The target was a Clostridium protein of the phage tail terminator family, or possibly one domain of it.

Target sequence: MVALEDINKSIVKQVKQGLINTAYNAVGFSSTDIKEEIIRPCFYVEFFKNKTGKFNASNKERKLTTKLYYFALNPNKYKLELMEIQDLLEGTFLEGLKINDNFIINIDDGIEFDIDKQNGFLTATFDLYTIEEIPQDESIPYMDNLQIN

Starting minibinder, 92 residues: GEEEEEEEEFQKRIANQLKIILSEEKEVISVDFKDDKVIFKYKDDGEDKELIVDLKEKIADLIKDVDFDNSEELIKTYNKIVNIVLEAIKNQ

Predicted complex (target, then binder):
């Protein structure tokens, strides 16, 4: 199972790659929850609704809802800034999220963008769905008495 | 006035951004942007170190001339200043 930390690092890497030749190339990612003071401009990654389970006898599944925040440099005049970030993020994730050379997670349900007008930030929300092979475990024979695919 | 308050907030945001970026590679104690100087304090192998970058000739006019009502110019100027400071730190 791909670790959440690896998914987070992949998101950060892919966003930074998409920003290289833009006026946003010096925007960092918060490494911790920023509950006390919002740093601007800044990206932040949050995961929620992490649901994991057995898909069948040989595979496990994960559905991970990801929310990527961008806090505008100017919280009072952000319309152009947030439109540009939205366009960049759409292009950045057009072909999914690359975890490594052999693993790309497609974002088949698309990306939902929302602007919080009161606080001047953009969110990009998308689901990451994976089915991954699990090691056979002969010590749990009755857990999946029913073969479902 | 209002423009002076926006300039102070702009400088504070630059300092906070530098702290985030520099923390990726160093153990940062603080970053302060005041009087066209950046004061970068960090730990290197447990030893406190300080770097002061005087960017008066490179940055002062950029900050004074920024149009806070022009979002495109504001973003570009912000990005330019952060990169100027990062390059200066790298070349110490």
């Amino acid at each position: 199972m791909v670790a959440l930390e690896d998914i987070n690092k992949s998101i950060v890497k892919q966003v930074k790659q998409g920003l290289i030749n833009t006026a946003y190339n010096a925007v960092g990612f918060s490494s911790t929850d920023i509950k006390e003071e919002i740093i601007r401009p800044c990206f932040y990654v949050e995961f929620f609704k992490n649901k994991t389970g057995k898909f069948n006898a040989s595979n496990k599944e994960r559905k991970l809802t990801t929310k990527l925040y961008y806090f505008a440099l100017n919280p009072n005049k952000y319309k152009l800034e947030l439109m540009e970030i939205q366009d960049l993020l759409e292009g950045t994730f057009l072909e999914g999220l690359k975890i490594n050379d052999n693993f790309i997670i497609n974002i088949d349900d698309g990306i939902e963008f929302d602007i919080d007008k009161q606080n001047g930030f953009l969110t990009a929300t998308f689901d990451l769905y994976t089915i991954e092979e699990i090691p056979q475990d002969e010590s749990i024979p009755y857990m999946d008495n029913l073969q479902i695919n | 006035g209002e423009e002076e308050e926006e300039e102070e907030e702009f400088q504070k945001r630059i300092a906070n951004q530098l702290k985030i970026i520099l923390s990726e590679e160093k153990e940062v104690i603080s970053v302060d942007f005041k009087d066209d100087k950046v004061i970068f304090k960090y730990k290197d192998d447990g030893e406190d170190k300080e770097l002061i970058v005087d960017l008066k000739e490179k940055i002062a006019d950029l900050i004074k001339d920024v149009d806070f009502d022009n979002s495109e110019e504001l973003i570009k100027t912000y990005n330019k200043i952060v990169n100027i400071v990062l390059e200066a730190i790298k070349n110490q």

The site consisted mostly of target loops: Thr22 to Ser30, Ile39 to Pro41, and Leu73, Asn74 and Lys77. Helices supplied Lys16 and Glu81, and a strand supplied Cys42. All structures and binding changes described here were computed, not measured.

The binder faced this surface with two helices. On helix 1, Arg13 and Gln17 hydrogen-bonded to the target backbone, Ile20 and Ile21 made nonpolar contacts, and Glu24 formed a salt bridge. On helix 3, Leu74, Ile75, Tyr78 and Val82 provided packing, while Ser71, Asn79 and Asn83 provided hydrogen bonds. Each variant was made from the best design so far, the incumbent, and compared with it.

Benchmarked against the starting design, the V82M variant ranked far lower for predicted binding. Val82, on helix 3, had rested against target Ala26, and with methionine there the binder could not be placed with confidence. The longer side chain may have needed more room than the target loop allowed. Valine stayed.

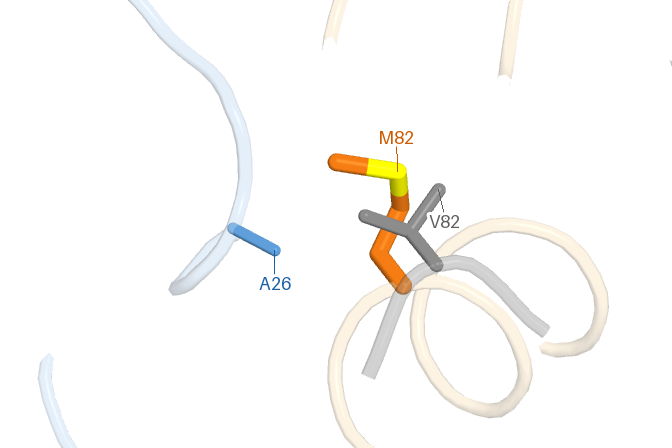
V82M beside target Ala26, with the old side chain in gray, the new one in orange and the target residue in blue. In every panel, a dashed line is a polar contact in that particular model; the description keeps to bonds found in a majority of the models.

The modelled effect of L74H on target engagement was negligible. Histidine lay against target Leu73 as the helix 3 leucine had, although binder Ser71 lost its hydrogen bond to the backbone of target Lys77. The position appeared to tolerate a more polar ring, but the swap was not kept.

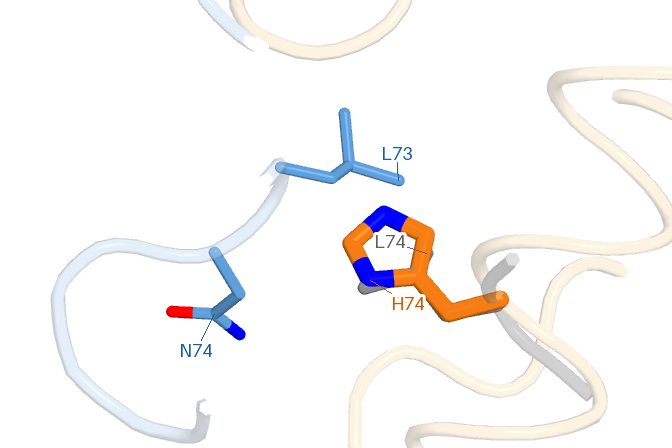
L74H with target Leu73 and Asn74.

The binder was changed by Y78F, and predicted binding improved. This helix 3 swap removed only a hydroxyl group, and the ring still packed against target Pro41 and Leu73. Those nonpolar neighbors may have favored a ring with no polar group to desolvate, though the unchanged contacts did not establish a cause. The variant became the incumbent.

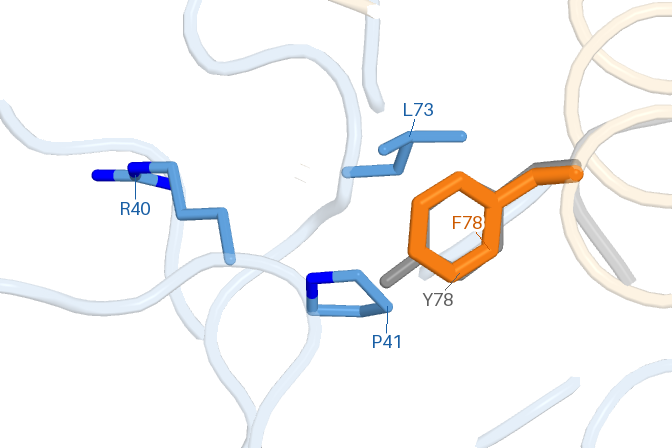
Y78F among target Arg40, Pro41 and Leu73.

Against this incumbent, F68Q/V82E ranked far lower for computed binding. The binder adopted a different pose. Its loop residue Phe68 had grazed target Asn74, whereas Gln68 found no lasting partner, and Glu82 only brushed target Thr32 in place of valine's packing against Ala26. A carboxylate would plausibly be costly to bury there, but the two swaps were not separated. Both were discarded.

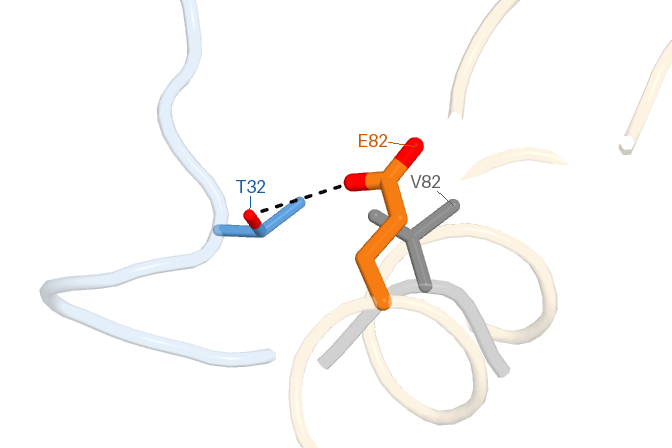
V82E near target Thr32, with the old binder laid onto the new pose.

Predicted target engagement was greatly reduced by I20V/N79K. On helix 1, Ile20 had covered target Gly28 and Ile39. On helix 3, Asn79 had touched target Ala23 and hydrogen-bonded to Asn25 and the Ala26 backbone. The variant gave no reliable pose and was dropped. Valine's shorter reach, lysine's inability to mimic a compact amide, or both could have been responsible.

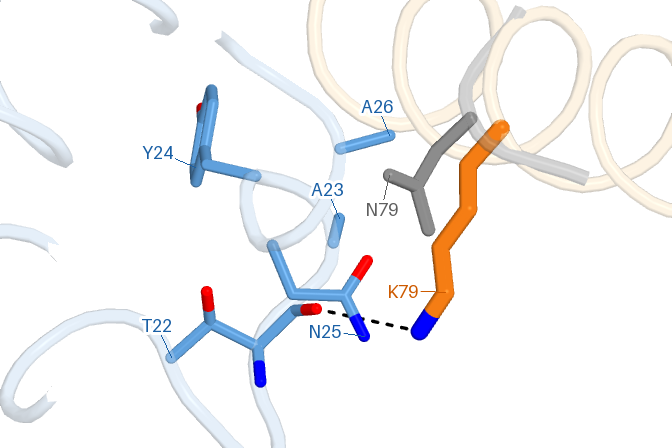
N79K beside the target loop from Thr22 to Ala26.

The swaps I20K/I75L brought a severe impairment of modelled binding. Lysine put a charge where Ile20 had met target Gly28 and Ile39, and leucine moved the branch point of a helix 3 side chain that had fitted against target Tyr24 and Glu81. Either might have spoiled the packing. No dependable complex emerged, and both isoleucines remained.

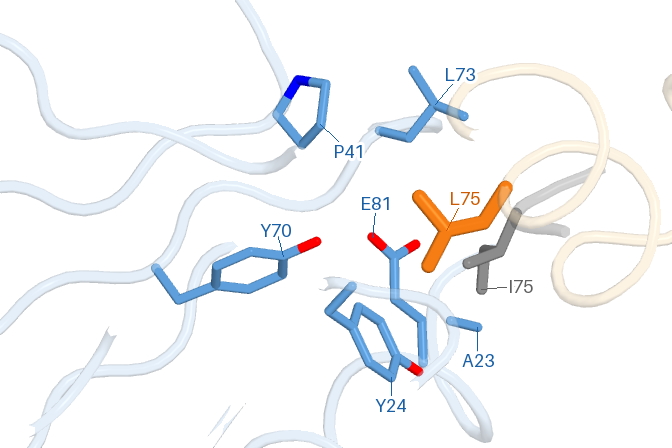
I75L with target Ala23, Tyr24, Pro41, Tyr70, Leu73 and Glu81.

Compared with the incumbent, Q17R/V82L ranked far lower for predicted binding. Gln17 had hydrogen-bonded to the backbone of target Ala26 and leaned on Val27, while binder Val82 also met Ala26. Both swaps thus added bulk against the same short loop segment. Crowding could explain why the binder's placement became uncertain, but neither swap could be blamed alone, and neither was retained.

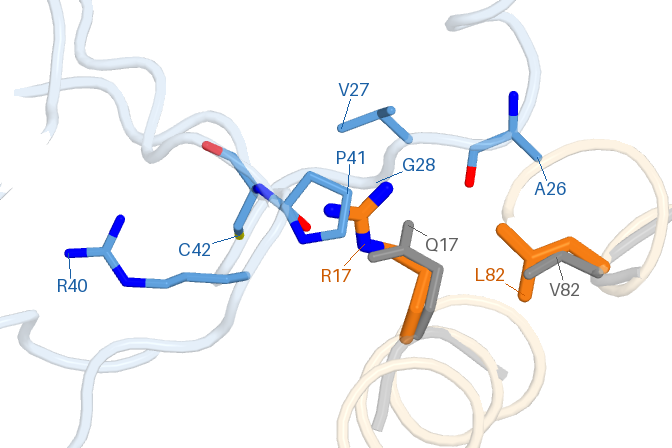
Q17R/V82L laid onto the earlier design's pose, with target Ala26 to Gly28 and Arg40 to Cys42.

The computed effect of I20S/F68L on engagement was a large reduction. Serine removed most of the nonpolar surface that Ile20 had offered target Gly28 and Ile39, and leucine replaced a loop ring that scarcely reached target Asn74. The variant lacked a convincing pose and was set aside. Every replacement of Ile20 had fared badly, suggesting that it mattered, although each had come with a second swap.

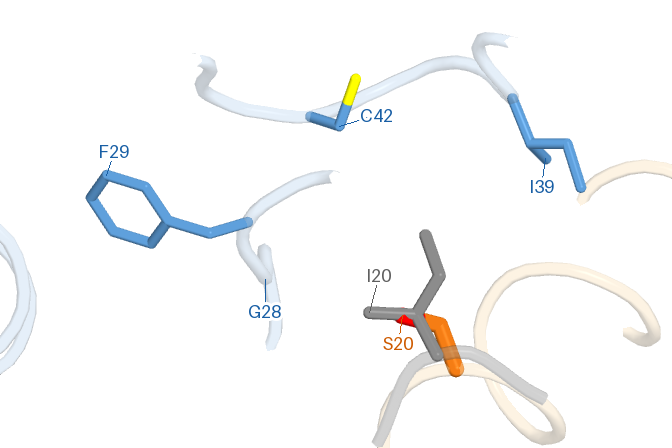
I20S with target Gly28, Phe29, Ile39 and Cys42.

When the binder was changed by E24Q/N83V, predicted binding weakened. The salt bridge from Glu24 to target Lys16 became a hydrogen bond from a neutral amide. Val83 could not reproduce the hydrogen bond from Asn83 to target Asn25 and only skimmed Asn25 and Ala26. Binder Ile75 also lost contact with target Glu81. Weaker polar pairing probably contributed, and the incumbent stood.

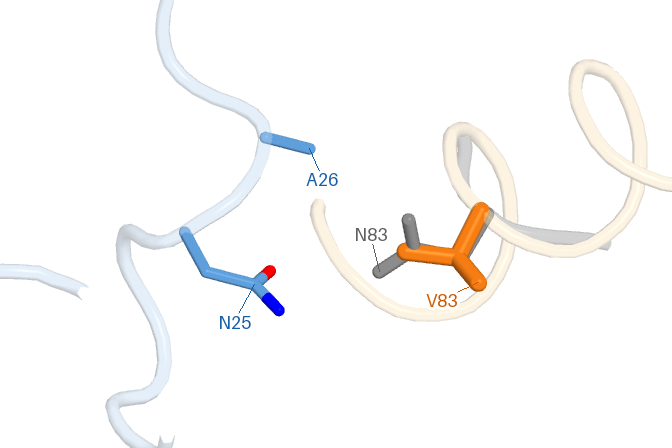
N83V beside target Asn25 and Ala26.

Benchmarked against the incumbent, R13L ranked far lower for modelled binding. Arg13, on helix 1, had hydrogen-bonded to the backbone of target Leu73. A leucine side chain cannot donate such a bond, which may be why no trustworthy pose was found. The swap was rejected.

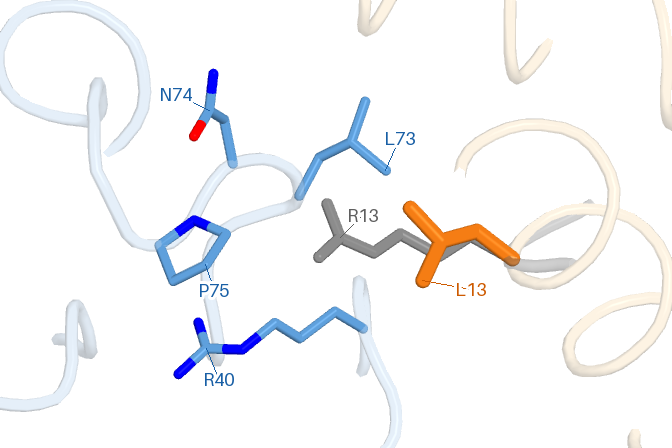
R13L with target Arg40, Leu73, Asn74 and Pro75.

With F78L, expected target engagement fell far below that of the incumbent. Phe78 had spanned target Pro41 and Leu73, whereas the leucine variant could not be positioned reliably. Hydrophobicity alone seemed insufficient, perhaps because a branched side chain lacks the flat face that an aromatic ring presents to proline. Phenylalanine was kept.

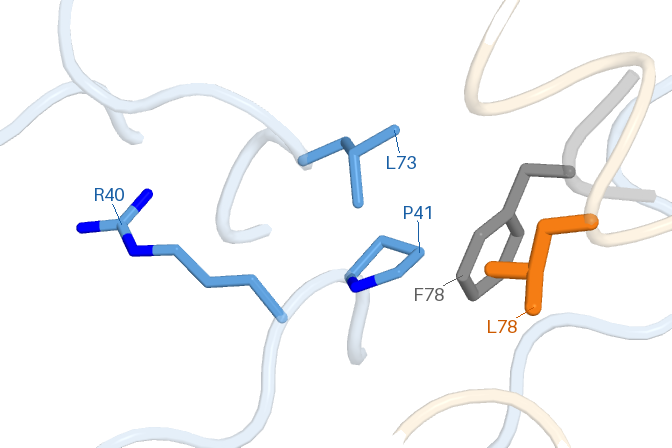
F78L among target Arg40, Pro41 and Leu73.

The swap F78T was followed by a steep loss of predicted binding. Threonine, small and partly polar, probably could not fill the ring's place against target Pro41 and Leu73, and its beta branching is less favorable in a helix. Again no confident arrangement emerged, and Phe78 stayed.

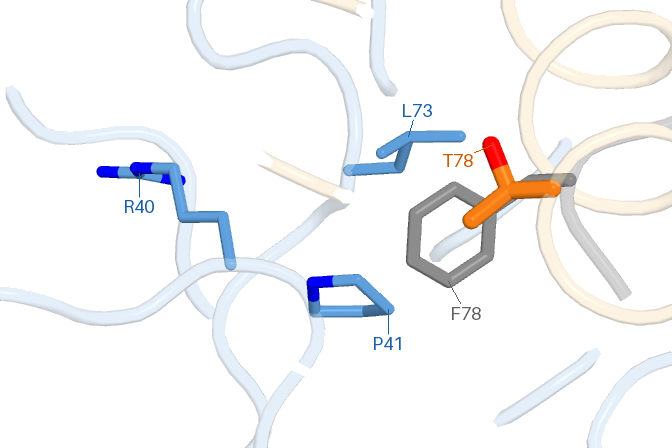
F78T laid onto the earlier design's pose, with target Arg40, Pro41 and Leu73.

Set against the incumbent, R13Q/V85I ranked higher for predicted binding. Gln13 preserved arginine's hydrogen bond to the backbone of target Leu73, added one to the backbone of target Arg40, and packed against Leu73. Position 85, on helix 3, made no persistent target contact as either valine or isoleucine. The contacts pointed to glutamine, whose amide can both donate and accept hydrogen bonds, but an effect of Ile85 within the binder could not be excluded. Both swaps were carried forward.

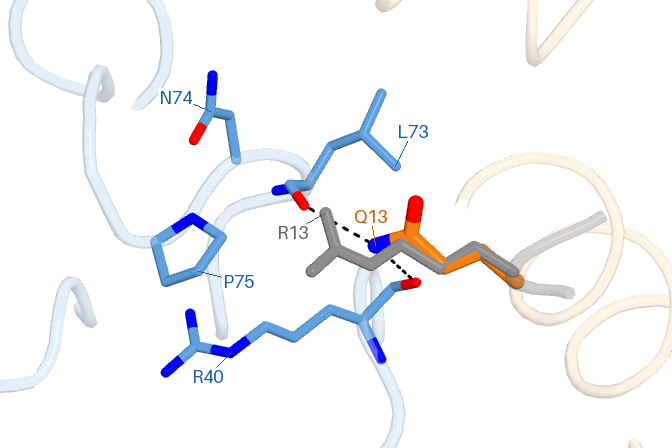
R13Q with target Arg40, Leu73, Asn74 and Pro75.

The effect of I75V/F78A on modelled engagement was a sharp decline. Ile75 had lain against target Tyr24 and Leu73, and Phe78 against target Pro41 and Leu73. Trimming both left the binder without a credible pose, and the variant was discarded. The earlier results at position 78 suggested that losing the ring could have been enough, so the cost of Val75 remained unknown.

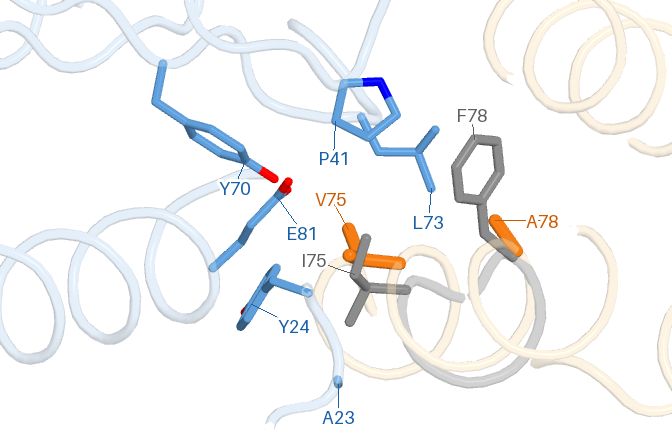
I75V/F78A with target Ala23, Tyr24, Pro41, Tyr70, Leu73 and Glu81.

Changing the binder by K12R had essentially no net effect on computed binding. Lysine and arginine each formed a salt bridge from helix 1 to target Glu37, so either positive group apparently served. The incumbent kept Lys12.

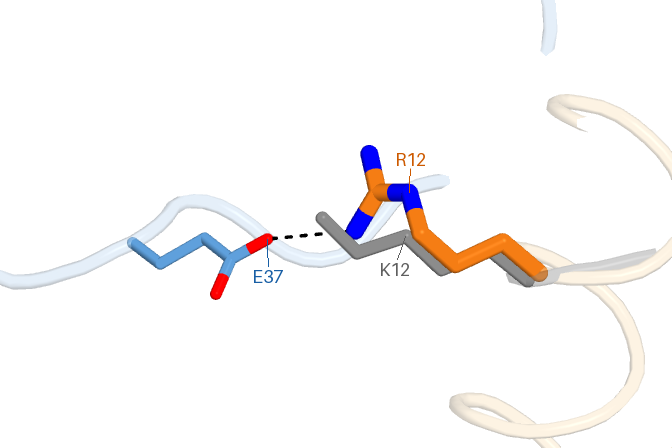
K12R beside target Glu37.

Relative to the incumbent, Q17N ranked higher for predicted binding. In that incumbent, Gln17 had packed against target Ala26 and Val27 and hydrogen-bonded to the backbones of Gly28 and Pro41. Asn17, one methylene shorter, bonded to the backbones of target Ala26 and Gly28, and binder Ile20 gained contact with target Ser30. The shorter amide may have let helix 1 settle more snugly against this loop. The swap was adopted.

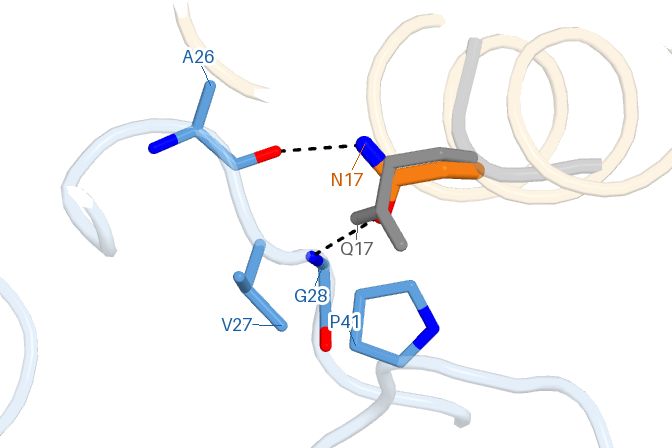
Q17N with target Ala26, Val27, Gly28 and Pro41.

The best design overall carried R13Q/Q17N/Y78F/V85I. Its interface was modelled with confidence, and it ranked far above the starting design for predicted binding.

Final sequence: GEEEEEEEEFQKQIANNLKIILSEEKEVISVDFKDDKVIFKYKDDGEDKELIVDLKEKIADLIKDVDFDNSEELIKTFNKIVNIILEAIKNQ

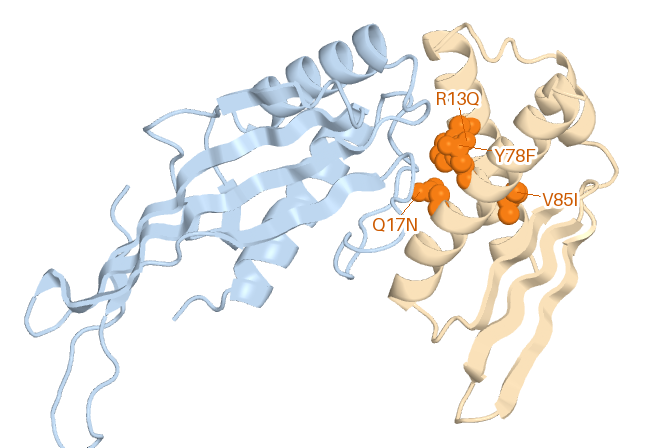
The whole final complex, with the target in pale blue, the binder in pale orange and the side chains that differ from the start as orange spheres.

Taken together, the predictions favored a binder that offered hydrogen bonds to the backbone of the target's loops and closely fitted nonpolar groups to their side chains. On helix 1, that meant glutamine at 13 (tested only alongside Ile85) for target Arg40 and Leu73, and the short amide of asparagine at 17 for target Ala26 and Gly28. On helix 3, it meant an aromatic ring at 78, preferably phenylalanine, against target Pro41 and Leu73, and a compact valine at 82 against target Ala26.

Paired swaps gave less direct support for keeping the binder's Ile20 and Ile75 for packing, Glu24 opposite target Lys16, and Asn79 and Asn83 beside the target's Ala23 to Asn25 segment. Arginine at 12 and histidine at 74 were tolerated without gain. The predictions argued most clearly against leucine at 13, smaller nonaromatic residues at 78 and methionine at 82, and more tentatively against other bulky or charged residues at 82 and shorter or charged ones at 20.